# Side-chain recognition between a minibinder and 3-hydroxyacyl-ACP dehydratase

The target is 3-hydroxyacyl-ACP dehydratase from an unclassified Flavihumibacter.

Target sequence: MTLLINEQLETILPQRTPFVMIDALVADDPVQTETAFTILPENILIRDGKATPALLIENIAQTAAAGAGYKALQGNGPVLVGFIGAIKNLEIHALPEAGTRLKTITRQVNTVFNVSIVEGYVYQNDQLLASCEMKIFLQEPQS

Starting binder sequence: MKYEVETTLREDDNPTEDDFKNPPAGEYIYGMKLEEDGDKERLTKLFKLNGKIYRQEIDIKKQ

In silico complex, binder last:
């Protein structure tokens, strides 16, 4: 069963329309997070009717951030601000067309303080479209 | 297909881009734009953290 959808994601992510690149948090456990995302024709990160590498990168990053944000919500913590520290081994096998519904999985490799290292995998109909290793900085906003 | 990705991050108190000038209220403001130049693309993200505005540029290029 899906955990959070659409506007509910605002409880765990700082992004708002048109900057959100996930539309459902499907599952989250201590080491793995799964999201889904339908690529709309008006998405700001498509070109010539297809997703760009930037869209796939952002989809992976927001998946990892959503997993962290959901865990923080369970503990009554604040929404986290995540940003990409590094991306390694980015392989893209295909750039999907608008209308495609993505399934994305991030797997926690390591966490040291506020830095999370994840492996990200993006699928269409069980076919791997892209993968990378990503370092993500997660920061609690302070007033 | 393999890609090289490079990132930079800097403080940017006065972004000039129209898309970045009127961010939503709050402390976690995300602006984004994508620019392409041949085989390269740059994703620019603008966010607010601890009262400061940061600009991240992510450059993506096919190997």
């Amino acid at each position: 069963m899906t955990l959070l959808i659409n506007e509910q994601l605002e409880t765990i992510l700082p992004q708002r329309t048109p900057f959100v690149m996930i539309d459902a948090l499907v599952a989250d456990d201590p080491v793995q997070t799964e999201t889904a995302f339908t690529i709309l024709p008006e998405n700001i990160l498509i070109r010539d009717g297809k997703a760009t590498p930037a869209l796939l990168i952002e989809n992976i990053a927001q998946t990892a951030a959503a997993g962290a944000g959901y865990k923080a919500l369970q503990g009554n913590g604040p929404v986290l601000v995540g940003f990409i520290g590094a991306i390694k081994n980015l392989e893209i096998h295909a750039l999907p067309e608008a209308g495609t519904r993505l399934k994305t999985i991030t797997r926690q490799v390591n966490t040291v303080f506020n830095v999370s290292i994840v492996e990200g995998y993006v699928y269409q109909n069980d076919q791997l479209l892209a993968s990378c290793e990503m370092k993500i900085f997660l920061q609690e906003p302070q007033s | 297909m393999k890609y090289e990705v490079e990132t930079t991050l800097r403080e940017d108190d006065n972004p000039t881009e129209d898309d970045f000038k009127n961010p939503p209220a709050g402390e976690y403001i995300y602006g984004m734009k994508l620019e392409e130049d041949g085989d390269k693309e740059r994703l620019t993200k603008l966010f607010k953290l601890n009262g400061k505005i940061y600009r991240q540029e992510i450059d993506i290029k096919k190997q």

All structures and outcomes here are computed predictions, and none comes from an assay.

## The binder's loop at position 24 and its third strand

The first mutant, P24K, is expected to enhance affinity. Pro24, in a binder loop, has no steady contact with the target, whereas lysine reaches target Glu10 and forms a salt bridge. Binder Asn22 also comes to rest against target Arg16. The benefit may come from the charge pair or from freeing the loop of proline's rigid ring. This mutant becomes the best design so far.

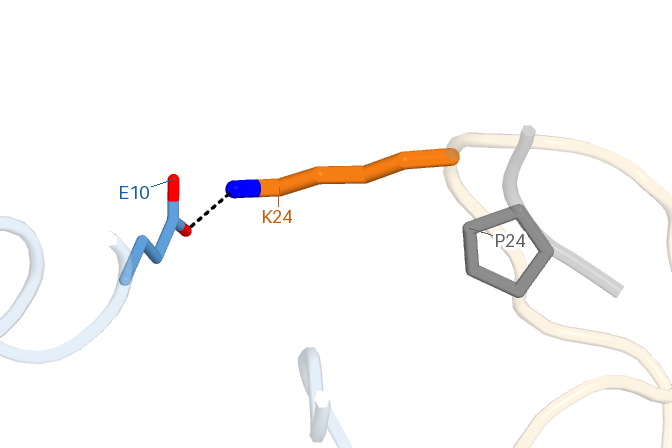
P24K beside target Glu10, with the old binder laid onto the new pose; the old side chain is gray, the new one orange and target residues blue. The close-ups each come from a single predicted structure, whose polar contacts are dashed; some don't hold up in repeat predictions, and the text doesn't count them.

Predicted affinity is about the same with L49V, in the binder's third strand. Leucine touches target Val81 and Gln139, and the shorter valine keeps only Gln139. The salt bridge from binder Lys24 to target Glu10 also disappears, a hint that it is dispensable. Leu49 stays.

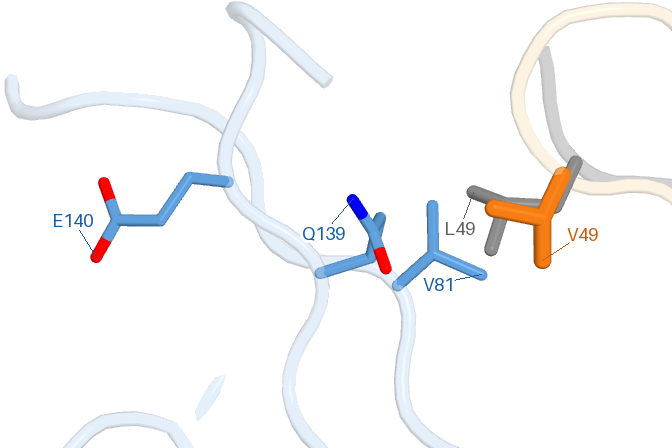
L49V with target Val81, Gln139 and Glu140.

E41L, on the same strand, is likewise expected to leave affinity unchanged. Glutamate lies against target Pro53 and hydrogen-bonds to the backbone of target Ala54. Leucine keeps the packing but cannot make the bond, and binder Asn50 loses its bond to the backbone of target Gln142. A nonpolar contact with the proline ring may compensate, but the substitution is not kept.

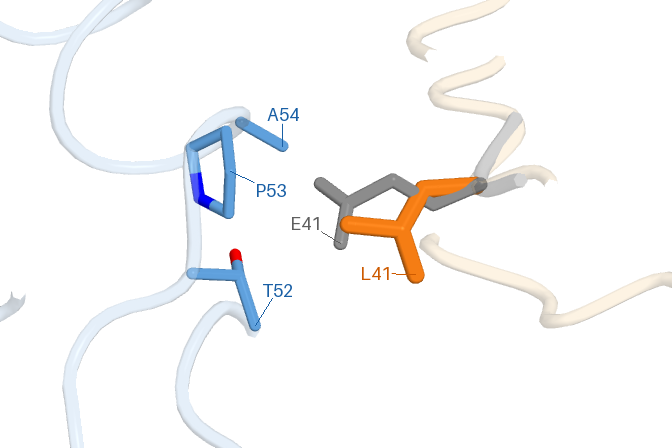
E41L with target Thr52, Pro53 and Ala54.

Back in the loop, K24Y makes no appreciable difference to predicted affinity. The salt bridge with target Glu10 gives way to packing of the tyrosine against target Thr17. Since two such different residues serve equally, their shared advantage may be simply that they replace proline or reach the target at all. Lys24 is retained.

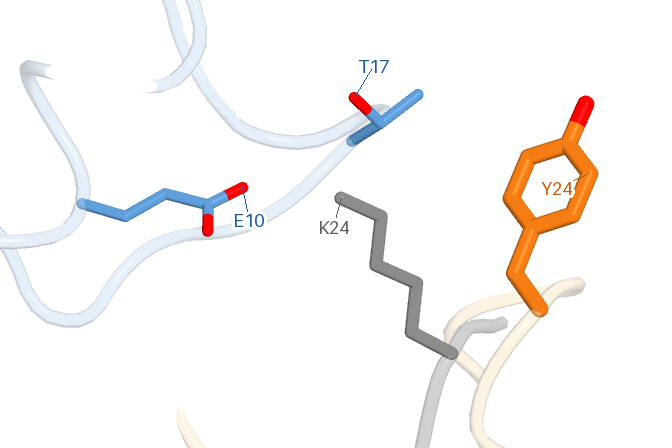
K24Y with target Glu10 and Thr17.

Shortening the acid at binder position 41, in E41D, is also expected to be neutral for affinity. Aspartate gives up the contacts with target Pro53 and Ala54 and forms a salt bridge with target Arg47. That arginine in turn loses its salt bridge with binder Glu36, along with its packing and backbone hydrogen bond with binder Leu34. The arginine seems merely to exchange partners, and Glu41 stays.

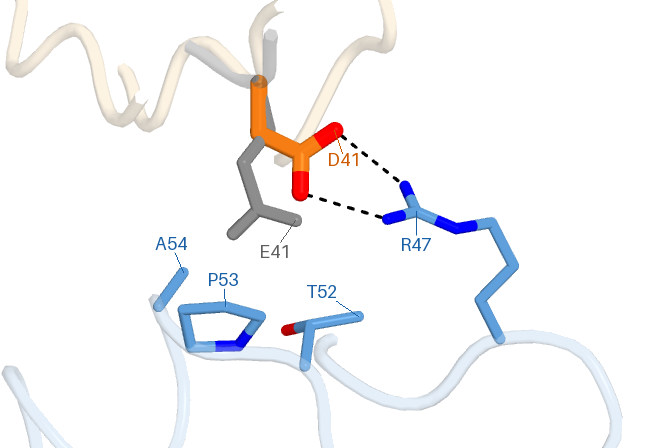
E41D with target Arg47, Thr52, Pro53 and Ala54.

## The target's strand from Phe83 to Ile92

Q56Y, in the binder's fourth strand, is expected to reduce affinity. Glutamine hydrogen-bonds to the backbone of target Ile84. Tyrosine keeps such a bond and adds packing against target Phe83 and Ile84, while binder Phe47 gains target Val81. The contacts do not explain the decline, though a rigid ring may fit here less comfortably than a flexible amide.

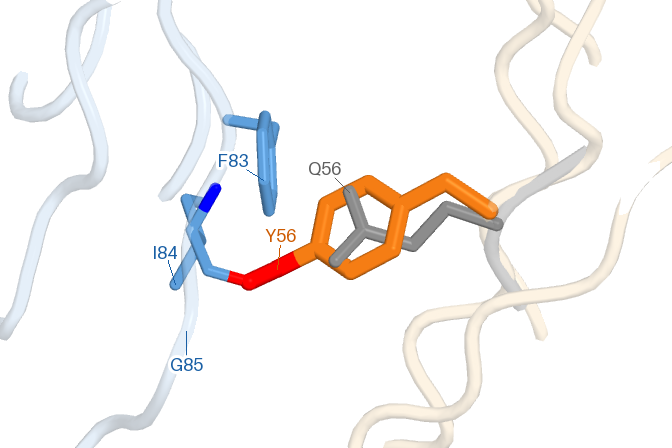
Q56Y with target Phe83, Ile84 and Gly85.

A drop in affinity is also predicted for V5Y, in the first strand. Valine nestles against target Ile87 and Leu90. Tyrosine leaves Leu90, lies against target Ala86 and Ile87, and hydrogen-bonds to the backbone of Gly85 and Ala86. Binder Thr7 loses its own bond to target Gly85.

Farther away, target Val81 exchanges binder Leu49 for Tyr30 and Phe47, and binder Asn50 loses its bond to target Gln142. The large ring probably disturbs a site that a compact hydrophobic residue fills well.

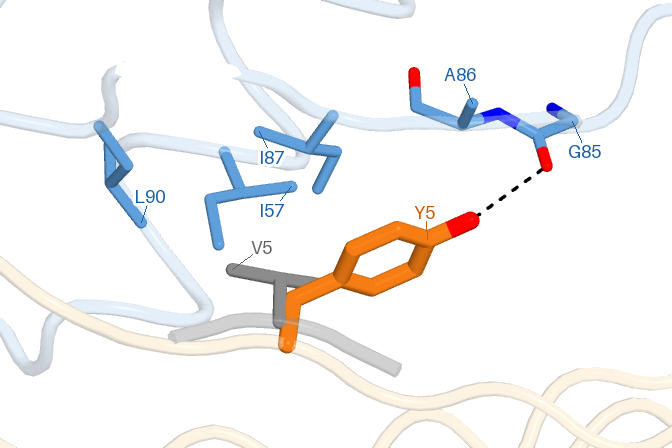
V5Y with target Ile57, Gly85, Ala86, Ile87 and Leu90.

Removing a side chain from the same strand, with Y3G, is expected to reduce affinity. Binder Tyr3 covers target Pro53, Leu90 and Ile92, and its backbone hydrogen-bonds to that of Leu90. Glycine preserves only the backbone bond. New packing of binder Met1 against target Ile92, and of binder Ile58 against target Ile84, apparently cannot replace the ring.

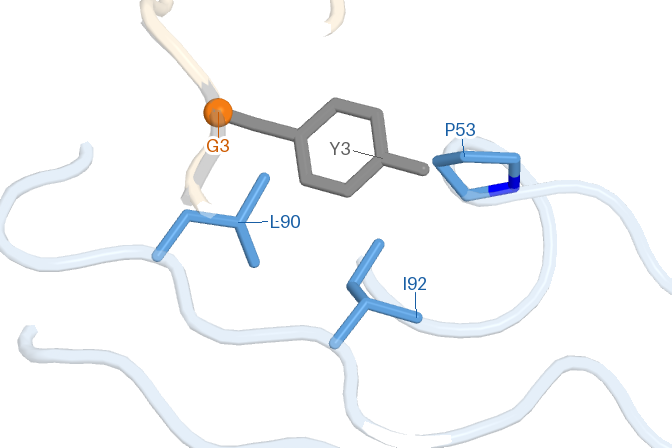
Y3G with target Pro53, Leu90 and Ile92.

With Y3E, the expected reduction in affinity is large. Glutamate keeps the backbone bond and still touches target Leu90 and Ile92, but no longer Pro53. Elsewhere, binder Tyr30 gains a bond to the backbone of target Gly82, and binder Lys45 stops packing against target Glu58. Placing a carboxylate on a hydrophobic patch probably costs more than leaving the patch uncovered, because the charge must shed water and finds no partner. Tyr3 stays.

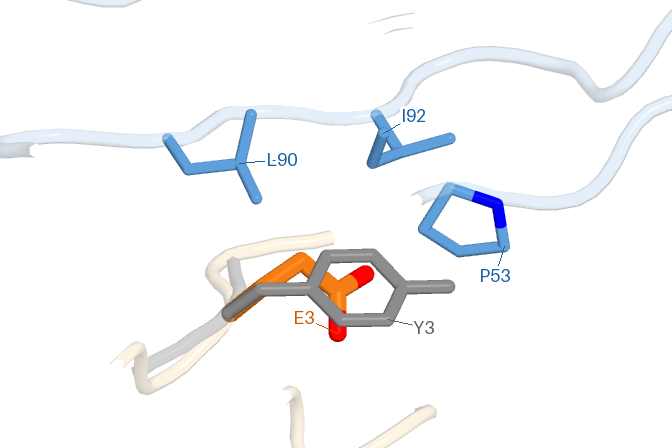
Y3E with target Pro53, Leu90 and Ile92.

## The target's helix at Glu58

K45Q, in the binder's third strand, is expected to enhance affinity. Lysine packs against target Glu58 and forms a salt bridge with it, while glutamine makes a neutral hydrogen bond to the same residue. Binder Tyr30 and Phe47 now both touch target Val81, and Tyr30 bonds to the backbone of target Gly82, although the bridge from binder Lys24 to target Glu10 is lost.

A shorter, uncharged side chain may be easier to bury and may let its neighbors settle closer. The mutant carrying P24K and K45Q becomes the best design so far.

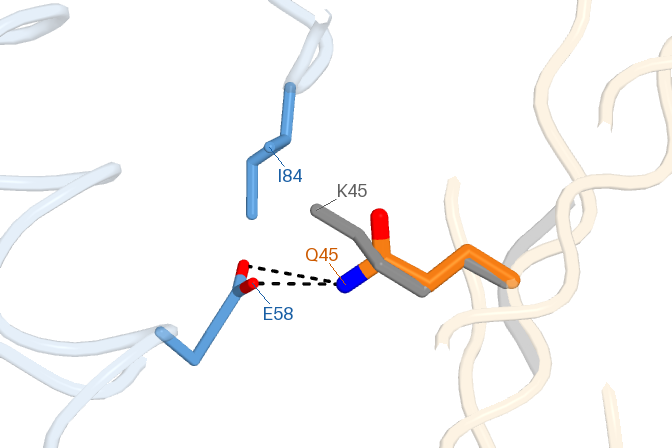
K45Q with target Glu58 and Ile84.

## The binder's loops at the rim

A25D is expected to reduce affinity. Neither alanine nor aspartate at this binder loop position contacts the target steadily, so any effect is probably indirect. Binder Pro23 loses its packing against target Pro18 and binder Phe47 leaves target Val81, while binder Ile29 gains target Pro14. The added charge may alter the loop's shape.

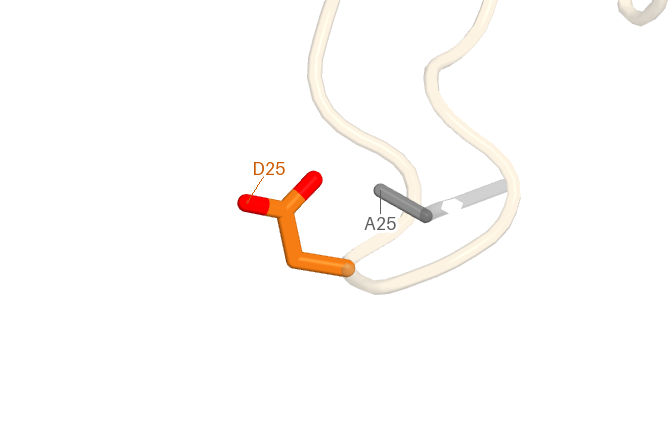
A25D, with the old binder laid onto the new pose and no target residue close enough to be drawn.

Predicted affinity also falls with Y28H. In the best design so far, binder Tyr28 has no steady target contact, and histidine only grazes target Pro14 and Val81. Binder Asn22 gains target Phe19, but binder Pro23 leaves target Pro18 and binder Tyr30 loses its bond to target Gly82. The larger ring may help position the loop and the strand that follows it.

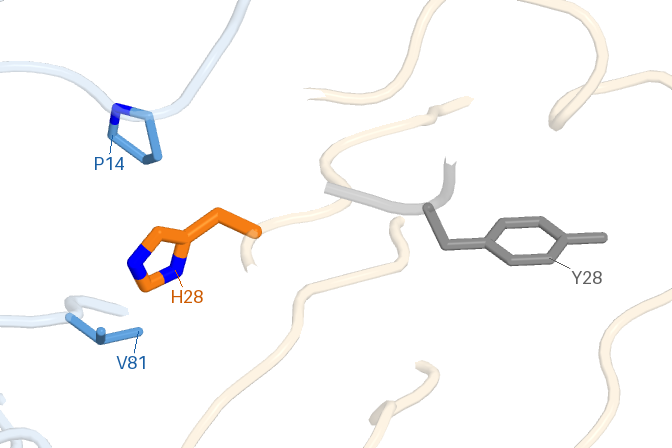
Y28H near target Pro14 and Val81, with the old binder laid onto the new pose.

L49V, now made alongside Gln45, is expected to reduce affinity. Leucine rests against target Val81 and Gln139, which valine scarcely reaches. Binder Tyr28 and Met32 gain target Pro14 and Ile44, respectively, but binder Pro23 and Tyr30 lose the same contacts as in Y28H. The substitution was predicted to be neutral alongside Lys45, so leucine's reach may matter more once its neighbors have gathered around target Val81.

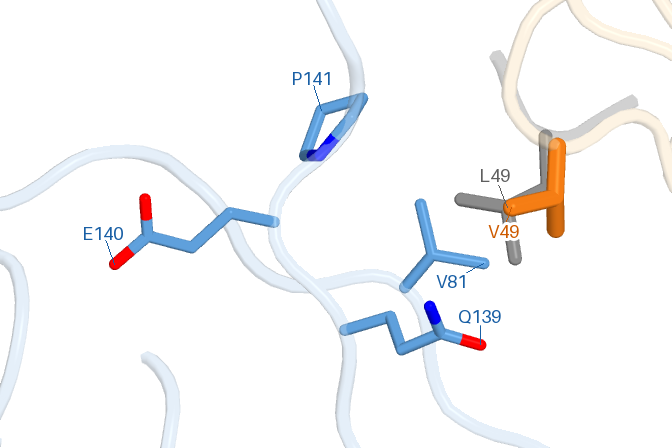
L49V with target Val81, Gln139, Glu140 and Pro141.

For N22L, the prediction is reduced affinity. Binder Asn22 lies against target Arg16, whereas leucine finds no steady partner. Binder Pro23 again leaves target Pro18, although binder Tyr28 gains target Val81. A small polar residue may support this loop's shape better than a hydrophobic one.

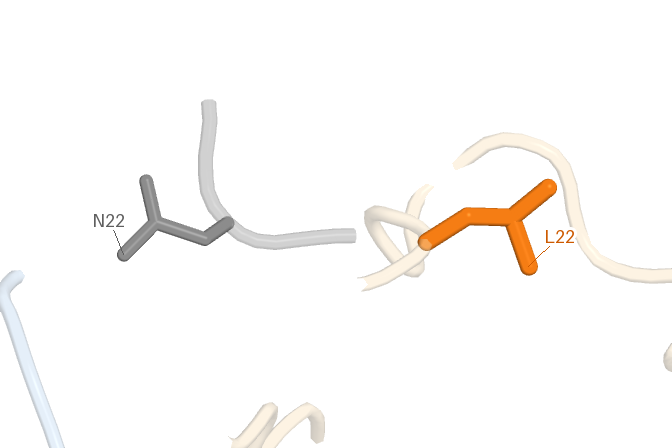
N22L, with the old binder laid onto the new pose and no target residue close enough to be drawn.

The adjacent substitution K21I is also expected to reduce affinity. Lysine just brushes target Phe19, and isoleucine makes no steady contact. Binder Asn22 gains Phe19 and binder Tyr28 gains target Pro14 and Val79, while binder Pro23 loses target Pro18. The direct contacts explain little, but a branched hydrophobic residue may be ill suited to the loop.

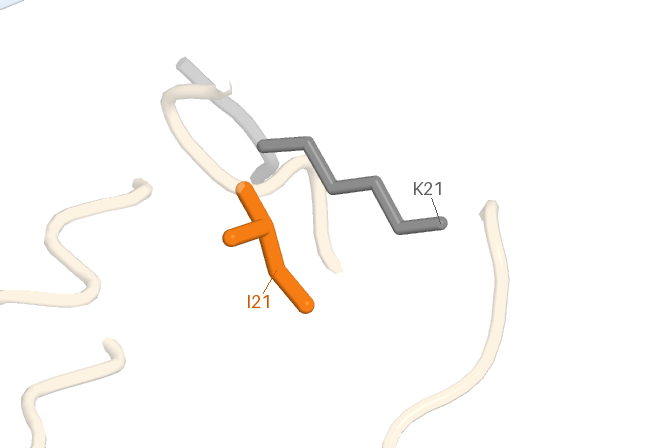
K21I, with no target residue close enough to be drawn.

## Polar and aromatic contacts around the target's Val81 and Ile84

Restoring a positive charge with Q45R is expected to reduce affinity. Glutamine's hydrogen bond to target Glu58 becomes a salt bridge, and arginine also packs against target Ile84. Both lysine and arginine thus pair with the acid, yet both fare worse than glutamine. The site probably favors a shorter neutral donor over a long charged one.

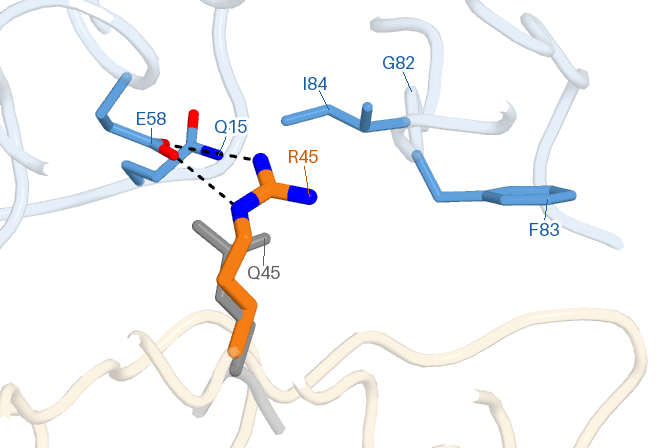
Q45R with target Gln15, Glu58, Gly82, Phe83 and Ile84.

N50D, in the loop after the binder's third strand, lowers predicted affinity. Asparagine packs against target Pro141 and Gln142 and hydrogen-bonds to the backbone of Gln142. Aspartate keeps only the packing with Gln142, plausibly because it lacks the amide's hydrogen bond donor. Binder Pro23 and Tyr30 also lose target Pro18 and Val81, respectively.

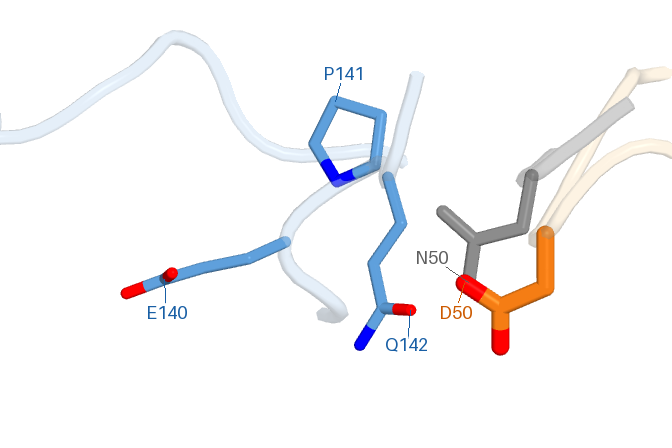
N50D with target Glu140, Pro141 and Gln142.

Affinity is expected to decrease with N22R. Asparagine's contact with target Arg16 is replaced by a glancing one with target Phe19. Binder Lys21, Tyr28 and Met32 gain packing, but binder Pro23 leaves target Pro18 and binder Tyr30 loses target Val81 and Gly82. Charge repulsion from Arg16 could contribute, though the decline with leucine too suggests that asparagine's size and shape matter.

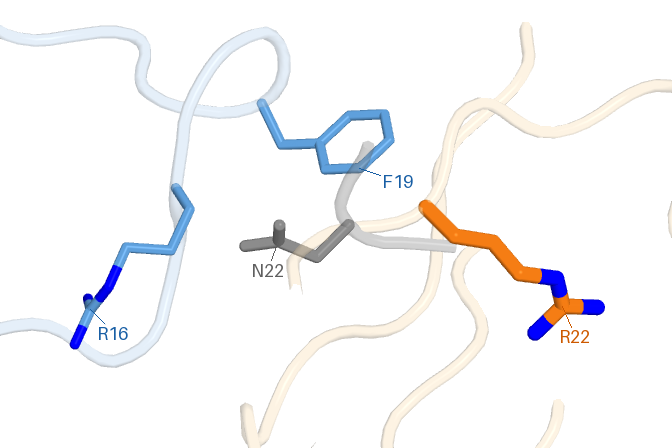
N22R with target Arg16 and Phe19.

Y30L, in the binder's second strand, is expected to reduce affinity. Tyrosine lies against target Pro14, Gln15 and Val81 and hydrogen-bonds to the backbone of Gly82, whereas leucine only skims target Phe19. Binder Tyr28 and Ile29 take over some of the packing, but binder Phe47 leaves target Val81 and binder Asn50 loses its bond to target Gln142. Tyrosine's broad ring and polar tip appear to do a job that leucine cannot.

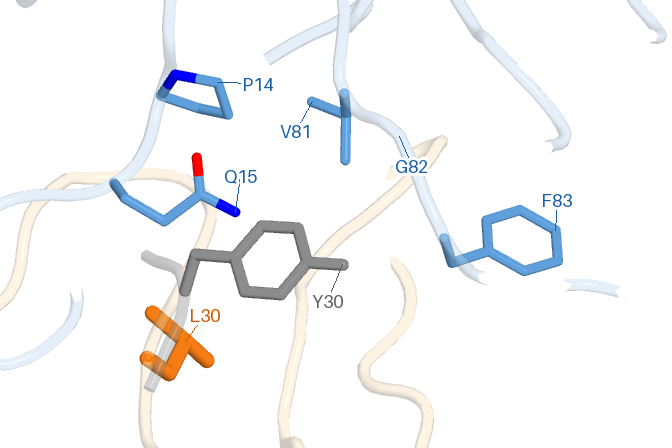
Y30L with target Pro14, Gln15, Val81, Gly82 and Phe83.

## The interface as a whole

The best design overall carries P24K and K45Q. It is expected to have higher affinity than the starting binder, and its interface is modelled with confidence.

Final binder sequence: MKYEVETTLREDDNPTEDDFKNPKAGEYIYGMKLEEDGDKERLTQLFKLNGKIYRQEIDIKKQ

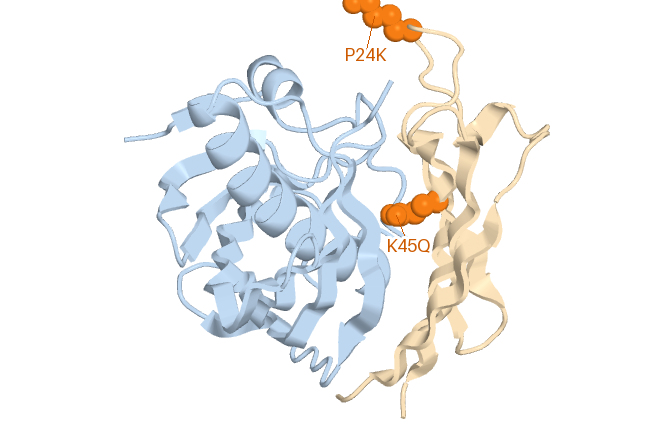
The final complex, with the target pale blue, the binder pale orange and the side chains that differ from the start as orange spheres.

The predictions favor a binder whose first strand pairs with the target's backbone at Leu90 and Ile92. On that strand, tyrosine at position 3 covers target Pro53, Leu90 and Ile92, and a compact valine at position 5 meets target Ile87 and Leu90. Around target Val81, they favor tyrosine at binder position 30 and the reach of leucine at 49.

For polar contacts, the predictions prefer neutral amides: binder Gln45 at target Glu58, Gln56 at the backbone of target Ile84, Asn50 at target Gln142 and Asn22 beside target Arg16. Binder position 41 tolerates glutamate, aspartate or leucine, and at position 24 lysine is favored over proline, with tyrosine doing about as well.

The predictions disfavor an acid at binder position 3 most strongly. They also argue against glycine there, tyrosine at 5 or 56, a positive charge at 45 and aspartate at 50. The loop substitutions tried at 21, 22, 25 and 28 all lower predicted affinity, even though these positions touch the target little or not at all.